# Design review: an antibody Fv against a Thermocladium protein

The target was the dinitrogenase iron-molybdenum cofactor biosynthesis domain-containing protein from Thermocladium, possibly a single domain of it.

Target sequence: MRVAVFQSAIYVASLESARQIAVFEVGGEARQVQVLPNPALSAISTSMKGVIAMQKAIELGVDAVIVTRMGSECEKVARGRGVKVVTVKEGTRVSDALRGIH

Starting Fv, with heavy and light chains each numbered sequentially: VH: EVQLVESGGGLVKPGGSLKLSCAASGFTFNALEMSWVRQTPEKRLEWVATILVKIGETYYPDSVKGRFTISRDNAKNSLYLQMSSLRSEDTAMYYCARTGPRGRGFYGMDYWGQGTSVTVSS VL: EIVLTQSPALMAASPGEKVTITCSVSLSVAFSSLFWYQQKSETSPKPWIYGTSNLASGVPVRFSGSGSGTSYSLTISSMEAEDAATYYCQQRLLELLTFGGGTKLEIK

Structure prediction before any mutation:
Amino acid sequence: MRVAVFQSAIYVASLESARQIAVFEVGGEARQVQVLPNPALSAISTSMKGVIAMQKAIELGVDAVIVTRMGSECEKVARGRGVKVVTVKEGTRVSDALRGIH
Amino acid sequence: EVQLVESGGGLVKPGGSLKLSCAASGFTFNALEMSWVRQTPEKRLEWVATILVKIGETYYPDSVKGRFTISRDNAKNSLYLQMSSLRSEDTAMYYCARTGPRGRGFYGMDYWGQGTSVTVSS
Amino acid sequence: EIVLTQSPALMAASPGEKVTITCSVSLSVAFSSLFWYQQKSETSPKPWIYGTSNLASGVPVRFSGSGSGTSYSLTISSMEAEDAATYYCQQRLLELLTFGGGTKLEIK
């Protein structure tokens, strides 16, 4: 199962504000397979940040995304494409969020 | 081999309605997103509608939202476009198109049908 | 709103000439989801280049794609008569699909 975590340092962050997208293969344990800058940070338009970030997650071919916050339109798109949306509270560590995925 | 065959085009008066069909074969239809794209007499390509894998998840540009409805019947491997309140600017060749499979890194339209012609004229 | 502007709208090239067609995107975004289609008279568009630079199946190696940000291009290293066609760029941002106006390429 492939999971994209929207993160800043060791913490989960919002879809739009996370500095990085980290991709994990999750089975018995979670193994990081890729890390890339969140393209939302390069967007000129604030209204397009979530769309750009979600587009990248879909292109990465993940089964789930982990964020602290996501707009309802992006959540609808994710669900329509069979991408599970996992929302965790602010201050959640990436490692803790990944242990909650099964 | 992948095939997409459109039908149902024709001449219609402004304000009228028309339903287009697209018969799909050669792939797992219910696993892929499908779209309608039109080409105007001026040869411009315009996206018209997209339906995702799950029935009921549909998207439209503002130019046709509220007038056009995309739908699919996975049991019949068929895609539809119900058009209503037609206008002269809806005159175009209408293509059925498939988005590439998830996980190949290709999200463009990798197969297009041959199109069906719609003319909206008094 | 995202607008794709292709340049030139119309051009001609002799056999053997290098051809470059450009596609400018009105919104600067860091993504590689730009596509090119080839369309010949009386036929439907065919996928030509995907993901900015990857050739679709059956596309001759004389074609290439490049770009980033707001500026993308399709290049033919040496024009052949069969390359005469209209080329369209297309970008995708989630469920929003936008096409360029097209570039008609003719053989001299």

All structures and mutation effects described here were inferred from computer predictions, not measured.

Mutant 1. Heavy p.Leu52Tyr + heavy p.Tyr107Ile + light p.Val29Glu was flagged for a predicted loss of affinity against the starting design. Heavy Leu52 (CDR-H2) had rested against target Gly80 and Arg81, at the end of a helix. Heavy Tyr107 (CDR-H3) had covered target Ile58 and Glu59 and hydrogen-bonded to the Ile58 backbone, which isoleucine's side chain cannot do. Light Val29 (CDR-L1) had made no lasting contact. The mutant could not be placed reliably.

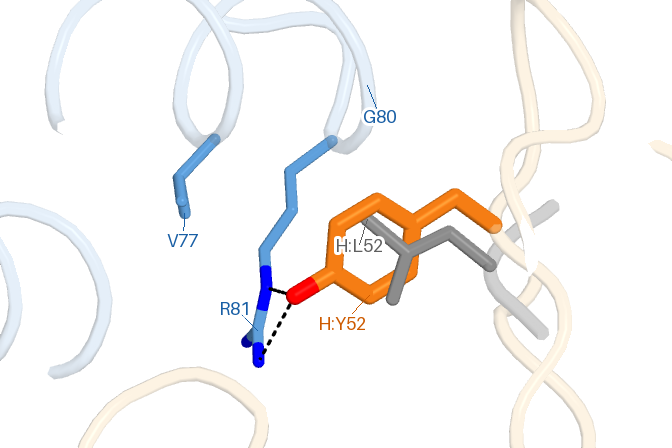
Heavy p.Leu52Tyr near target Val77, Gly80 and Arg81, with the old side chain gray, the new one orange and target residues blue. In every panel, a dashed line is a polar contact in that particular model; the text counts only contacts that most of the models share.

Mutant 2. Given heavy p.Leu52Tyr + heavy p.Tyr107Ile alone, binding was again expected to fall short of the incumbent's. The pose remained uncertain, so light Glu29 was not needed to explain the previous loss. Adding a ring beside target Gly80 while removing the one over Ile58 may have unsettled both contact sites.

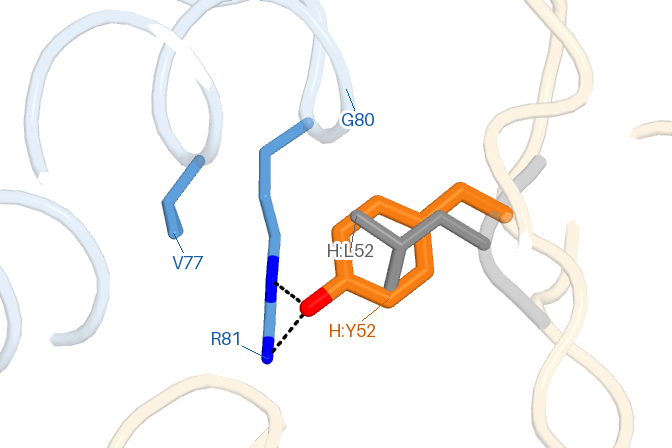
Heavy p.Leu52Tyr beside target Val77, Gly80 and Arg81.

Mutant 3. The predicted affinity conferred by heavy p.Gly103Arg + heavy p.Tyr107Ile roughly equalled the incumbent's. In CDR-H3, Ile107 gave up the tyrosine's contacts, while Arg103 formed a salt bridge with target Asp63 where glycine had held nothing. Gain and loss may have cancelled. The starting design was kept.

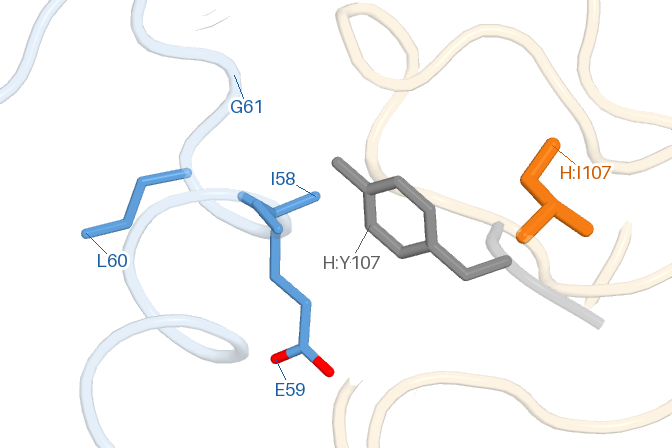
Heavy p.Tyr107Ile with target Ile58, Glu59, Leu60 and Gly61.

Mutant 4. Heavy p.Tyr59Asp + heavy p.Arg102Gln + light p.Leu93Phe showed a loss in predicted affinity. Heavy Tyr59 (CDR-H2) had grazed target Lys76 and Val77, and heavy Arg102 (CDR-H3) had hydrogen-bonded to the target Val62 backbone. Light Leu93 (CDR-L3) had fitted against target Met48, Val51, Ile52 and Gln55, a largely hydrophobic helix face that a rigid ring might suit less well. No dependable pose emerged to apportion the loss.

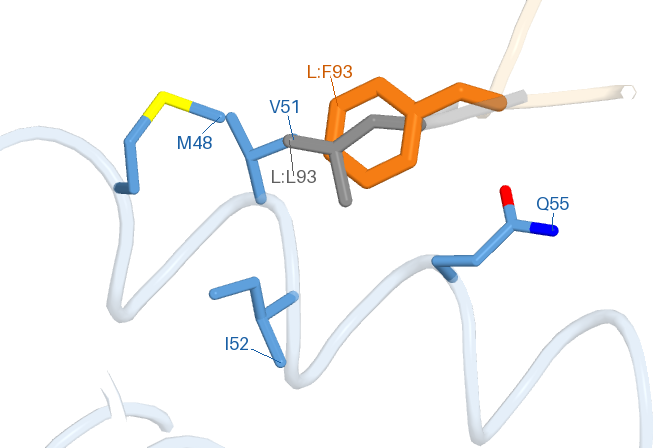
Light p.Leu93Phe with target Met48, Val51, Ile52 and Gln55.

Mutant 5. Heavy p.Phe29Ser + heavy p.Tyr107Ile + light p.Val29Glu was predicted to be favorable for binding and became the incumbent. Heavy position 29 (CDR-H1) stayed off the target, heavy Ile107 again lost the tyrosine's contacts, and light Glu29 just reached target Ile44. Elsewhere, heavy Ile55 met target Lys76, heavy Arg104 met target Arg2, and the light Leu94 backbone bonded to target Arg81, while heavy Leu52 loosened. The gain seemed to come from this rearrangement more than from any new side chain's own contacts.

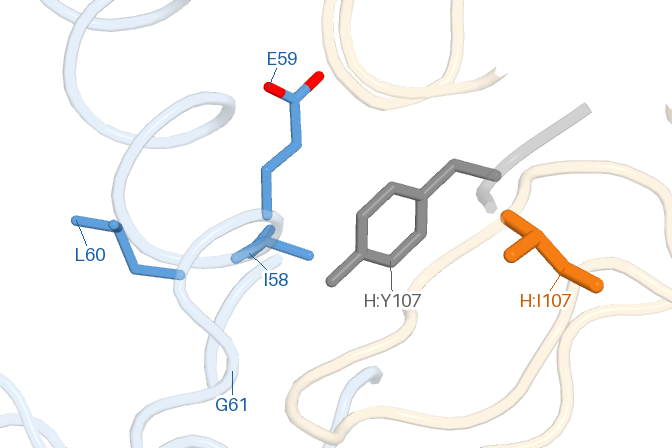
Heavy p.Tyr107Ile near target Ile58 through Gly61.

Mutant 6. Light p.Ser32Met + light p.Phe35Asp + light p.Leu93Pro drew a flag for a large predicted affinity loss. Light Ser32 (CDR-L1) had skimmed target Gln55 and Glu59, light Phe35 had been out of contact, and light Leu93 had lain against target Met48 and Val51. The mutant had no trustworthy placement. Proline could have distorted CDR-L3, or aspartate could have disturbed the Fv's own packing.

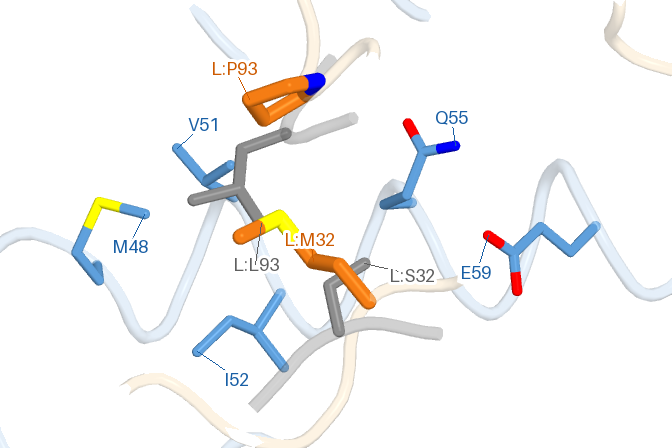
Light p.Leu93Pro and p.Ser32Met with target Met48, Val51, Ile52, Gln55 and Glu59.

Mutant 7. With heavy p.Tyr59Thr + light p.Ser33Asn, binding was expected to fall far short of the incumbent's. Light Ser33 (CDR-L1) had hydrogen-bonded to target Glu59, and heavy Tyr59 had only brushed target Lys76 and Val77. Asparagine can also donate a hydrogen bond, but its extra length may not have fitted. The pose was unresolved, and losing the tyrosine ring could equally have been responsible.

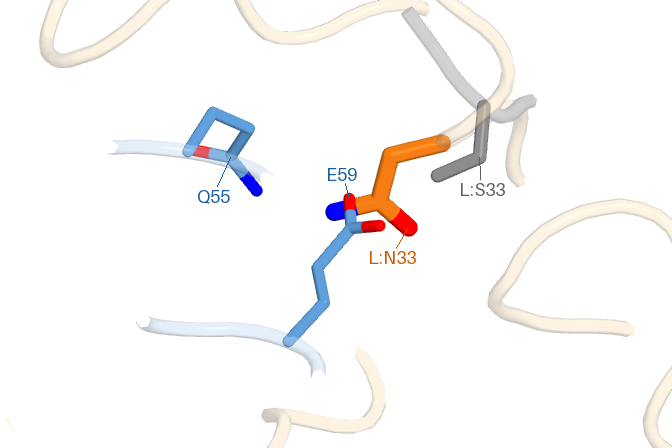
Light p.Ser33Asn with target Gln55 and Glu59, the mutant overlaid on the earlier design's pose.

Mutant 8. The predicted affinity conferred by heavy p.Asn30Ser + heavy p.Leu52Tyr + light p.Glu95Phe exceeded the incumbent's, and all three were carried forward. Heavy Tyr52 settled against target Val77 and Gly80, which leucine had by then only grazed. Light Phe95 (CDR-L3) turned a marginal contact into packing with target Glu73 and Val77, and heavy Tyr59 gained a hydrogen bond to Glu73. Heavy position 30 (CDR-H1) touched nothing. Rings plausibly suited this helix, where glycine leaves room for a flat side chain. Tyr52 had also been in mutants 1 and 2, so its value seemed to depend on context.

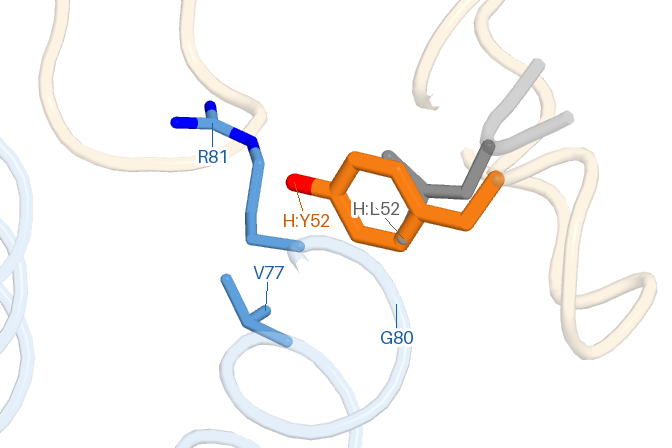
Heavy p.Leu52Tyr with target Val77, Gly80 and Arg81.

Mutant 9. Heavy p.Tyr52Val + heavy p.Lys54Gln + heavy p.Arg102Ile came out with a large loss in predicted affinity. Valine lacked the reach of the ring over target Val77 and Gly80, and isoleucine could not replace the salt bridge from heavy Arg102 to target Asp63. Heavy Lys54 (CDR-H2) had been peripheral. Removing these anchors together probably explained why no reliable pose was found.

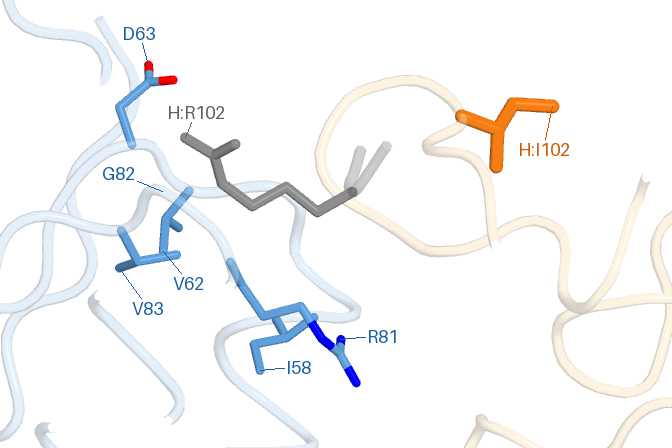
Heavy p.Arg102Ile near target Val62, Asp63, Arg81 and Gly82, the mutant overlaid on the earlier design's pose.

Mutant 10. Heavy p.Glu33Asp + heavy p.Tyr59Leu + heavy p.Gly103Val was predicted to be strongly unfavorable. Heavy Asp33 (CDR-H1) kept the salt bridge to target Arg81. Heavy Leu59 lay against target Glu73 and Lys76 without tyrosine's hydrogen bond, and heavy Val103 lost glycine's faint contacts around target Gly61. The pose shifted, and light Ser33 released target Glu59. The shorter acid may have pulled the Fv out of position, though no mutation was isolated.

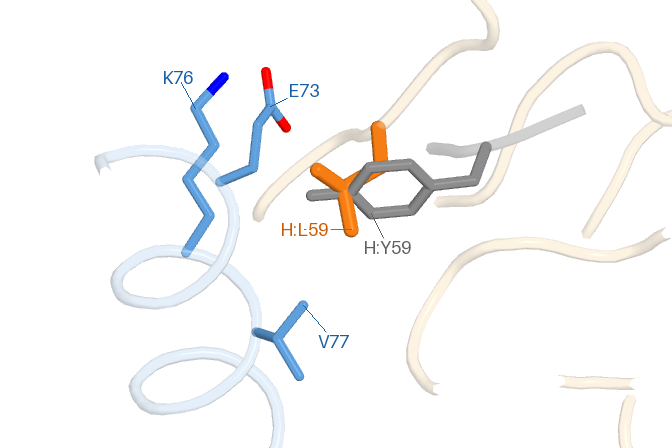
Heavy p.Tyr59Leu with target Glu73, Lys76 and Val77.

Mutant 11. Light p.Phe31Leu + light p.Leu94Phe was flagged as making little difference to predicted affinity, and was not adopted. In CDR-L1, Leu31 kept target Pro39 but lost Ile52. In CDR-L3, Phe94 retained leucine's contacts with target Val51, Met54, Gln55 and Val77 and added Cys74, but lost the backbone bond to Arg81. This site between two target helices apparently accepted a larger hydrophobic group.

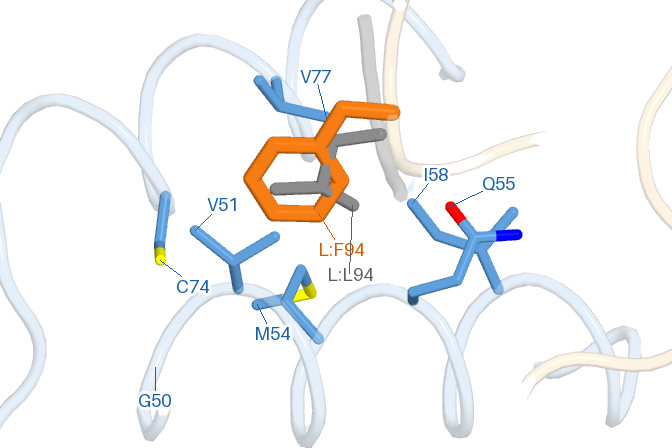
Light p.Leu94Phe among target Val51, Met54, Gln55, Cys74 and Val77.

Mutant 12. Given heavy p.Gly103Arg + light p.Leu96Arg, the mutant was expected to surpass the incumbent in binding, and replaced it. Heavy Arg103 only brushed target Gly61, without the salt bridge seen in mutant 3, and light Arg96 (CDR-L3) lost leucine's slight touch on target Met48. Heavy Ile107 came against target Glu59, which light Ser33 now bonded through its backbone. The arginines' own contacts did not explain the gain.

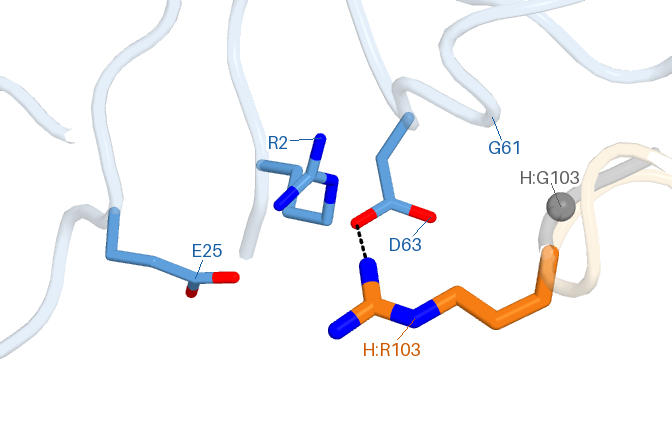
Heavy p.Gly103Arg with target Arg2, Glu25, Gly61 and Asp63.

Mutant 13. The predicted affinity conferred by heavy p.Ile55Leu + heavy p.Gly105Glu + light p.Phe31Val trailed the incumbent's by a wide margin. Heavy Leu55 (CDR-H2) held target Arg79 but lost Gly80, and light Val31 no longer reached target Ile52. Heavy Gly105 (CDR-H3) had sat close to target Glu59, whereas Glu105 made no stable contact. Repulsion between the acids may have compounded the thinner packing.

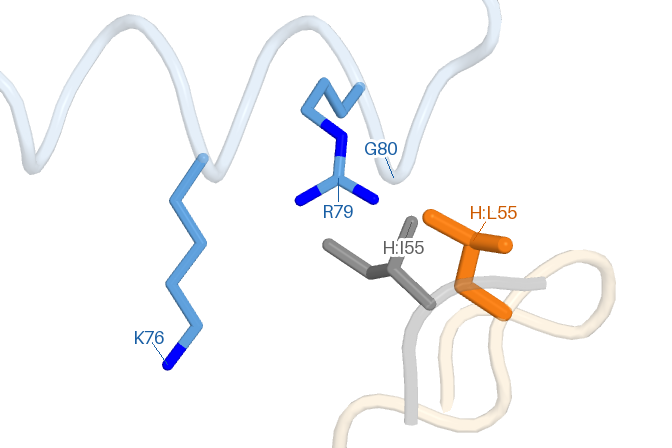
Heavy p.Ile55Leu with target Lys76, Arg79 and Gly80.

Mutant 14. Heavy p.Asp110Glu + light p.Leu34Val gave a gain in predicted affinity and became the incumbent. Neither heavy position 110 (CDR-H3) nor light position 34 (CDR-L1) engaged the target before or after. The contacts offered no explanation, although such conservative changes could have adjusted how the loops were supported.

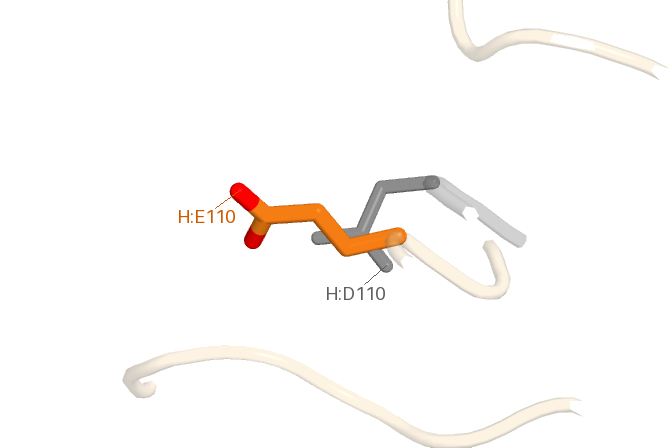
Heavy p.Asp110Glu, with no target residue near enough to be drawn.

Mutant 15. Heavy p.Ile107His + light p.Leu94Arg was predicted to be highly unfavorable for binding. Heavy His107 kept the contact with target Glu59 and recovered the original tyrosine's bond to the Ile58 backbone. Light Arg94 gained a salt bridge with target Glu73 and a bond to the Ser47 backbone, but abandoned Met54 and Val77. Heavy Tyr52 also lost Val77. The new polar bonds probably could not repay the hydrophobic packing that leucine, or phenylalanine in mutant 11, had supplied.

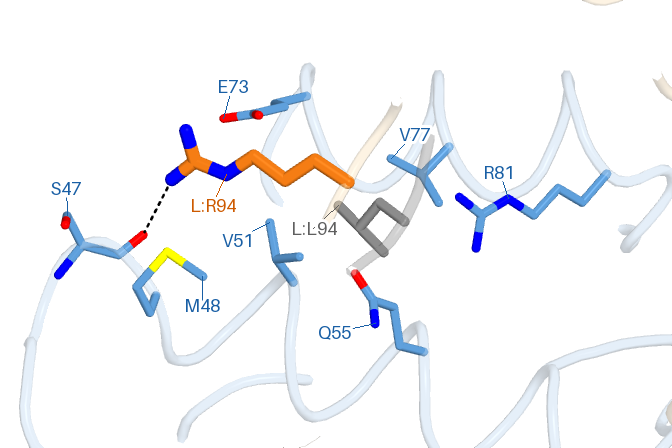
Light p.Leu94Arg with target Ser47, Val51, Gln55, Glu73 and Val77.

Mutant 16. Light p.Glu29Val + light p.Phe95Gly was flagged for a large predicted drop in affinity. Light Glu29 had by now hydrogen-bonded to the backbone of target Ile44, in a loop, and lain along Ile44, Met48 and Ile52. Valine, short and nonpolar, kept none of this. Light Gly95 lost the ring's slight contact with target Glu73 and Val77 and may have loosened CDR-L3. Light Ser32 also lost its bond to target Glu59.

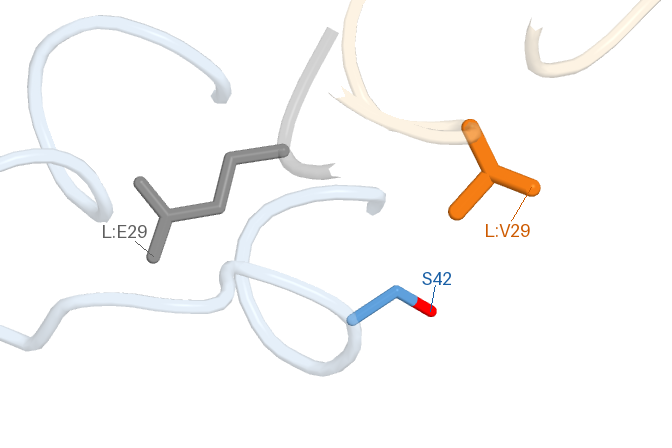
Light p.Glu29Val near target Ser42, the old binder overlaid on the new pose.

Mutant 17. With heavy p.Leu32Asp + heavy p.Ile55Thr + heavy p.Phe106Trp, binding was expected to fall short of the incumbent's. Heavy Ile55 had covered target Lys76, Arg79 and Gly80, whereas the smaller, polar threonine only skimmed the last two. Heavy Asp32 (CDR-H1) and Trp106 (CDR-H3) lost weak contacts around target Arg81, and the salt bridge from heavy Glu57 to target Lys76 disappeared. A weaker hold on this helix was the likely cause.

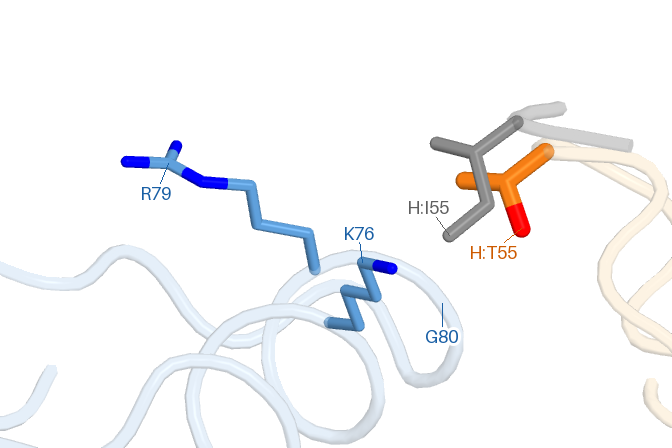
Heavy p.Ile55Thr with target Lys76, Arg79 and Gly80.

Mutant 18. The predicted affinity conferred by heavy p.Ile55Gln + heavy p.Arg102Val + light p.Glu29Ile lay far below the incumbent's. Heavy Gln55 traded isoleucine's packing for a bond to the target Arg79 backbone. Heavy Val102 lost arginine's salt bridge with target Asp63 and its bonds to the backbones of Val62, Arg81 and Gly82. Light Ile29 kept only target Ile52. Hydrophobic side chains could not reproduce those polar anchors, which probably accounted for much of the loss.

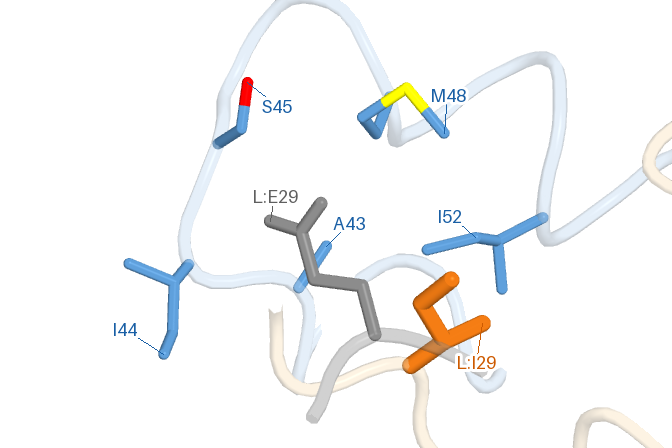
Light p.Glu29Ile with target Ile44, Met48 and Ile52.

Mutant 14 was the best design overall, with a confidently modelled interface and predicted binding far better than the start's. It carried heavy p.Phe29Ser + p.Asn30Ser + p.Leu52Tyr + p.Gly103Arg + p.Tyr107Ile + p.Asp110Glu and light p.Val29Glu + p.Leu34Val + p.Glu95Phe + p.Leu96Arg.

Final sequence: VH: EVQLVESGGGLVKPGGSLKLSCAASGFTSSALEMSWVRQTPEKRLEWVATIYVKIGETYYPDSVKGRFTISRDNAKNSLYLQMSSLRSEDTAMYYCARTGPRRRGFIGMEYWGQGTSVTVSS VL: EIVLTQSPALMAASPGEKVTITCSVSLSEAFSSVFWYQQKSETSPKPWIYGTSNLASGVPVRFSGSGSGTSYSLTISSMEAEDAATYYCQQRLLFRLTFGGGTKLEIK

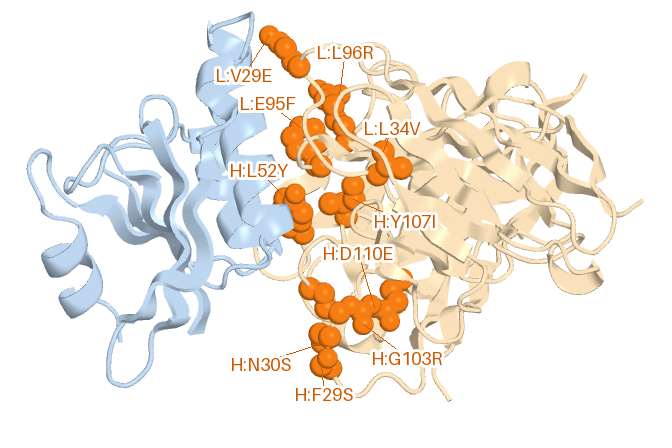
The whole final complex, with the target pale blue, the binder pale orange and side chains that differ from the start as orange spheres.

The predictions favored a binder that covered two target helices with hydrophobic side chains and secured the edges with polar ones. Light 94 called for leucine or phenylalanine against target Val51, Met54 and Val77, with its backbone bonded to Gln55 and light Leu93 alongside. The target's Lys76 to Arg81 stretch suited a ring at heavy 52 and isoleucine at heavy 55, with heavy Glu57 and Glu33 pairing with target Lys76 and Arg81, respectively. At the edges, the models favored arginine at heavy 102 for target Asp63 and nearby backbone, glutamate at light 29 for the target Ile44 loop, and small residues (light Ser32 and Ser33, heavy Gly105) around target Glu59.

The changes to avoid, on these predictions, were a charge at light 94, an acid at heavy 105, polar residues at heavy 55, and the loss of heavy Arg102, heavy Tyr59, light Glu29 or light Leu93. Every mutant combined mutations, so each of these preferences remained an inference.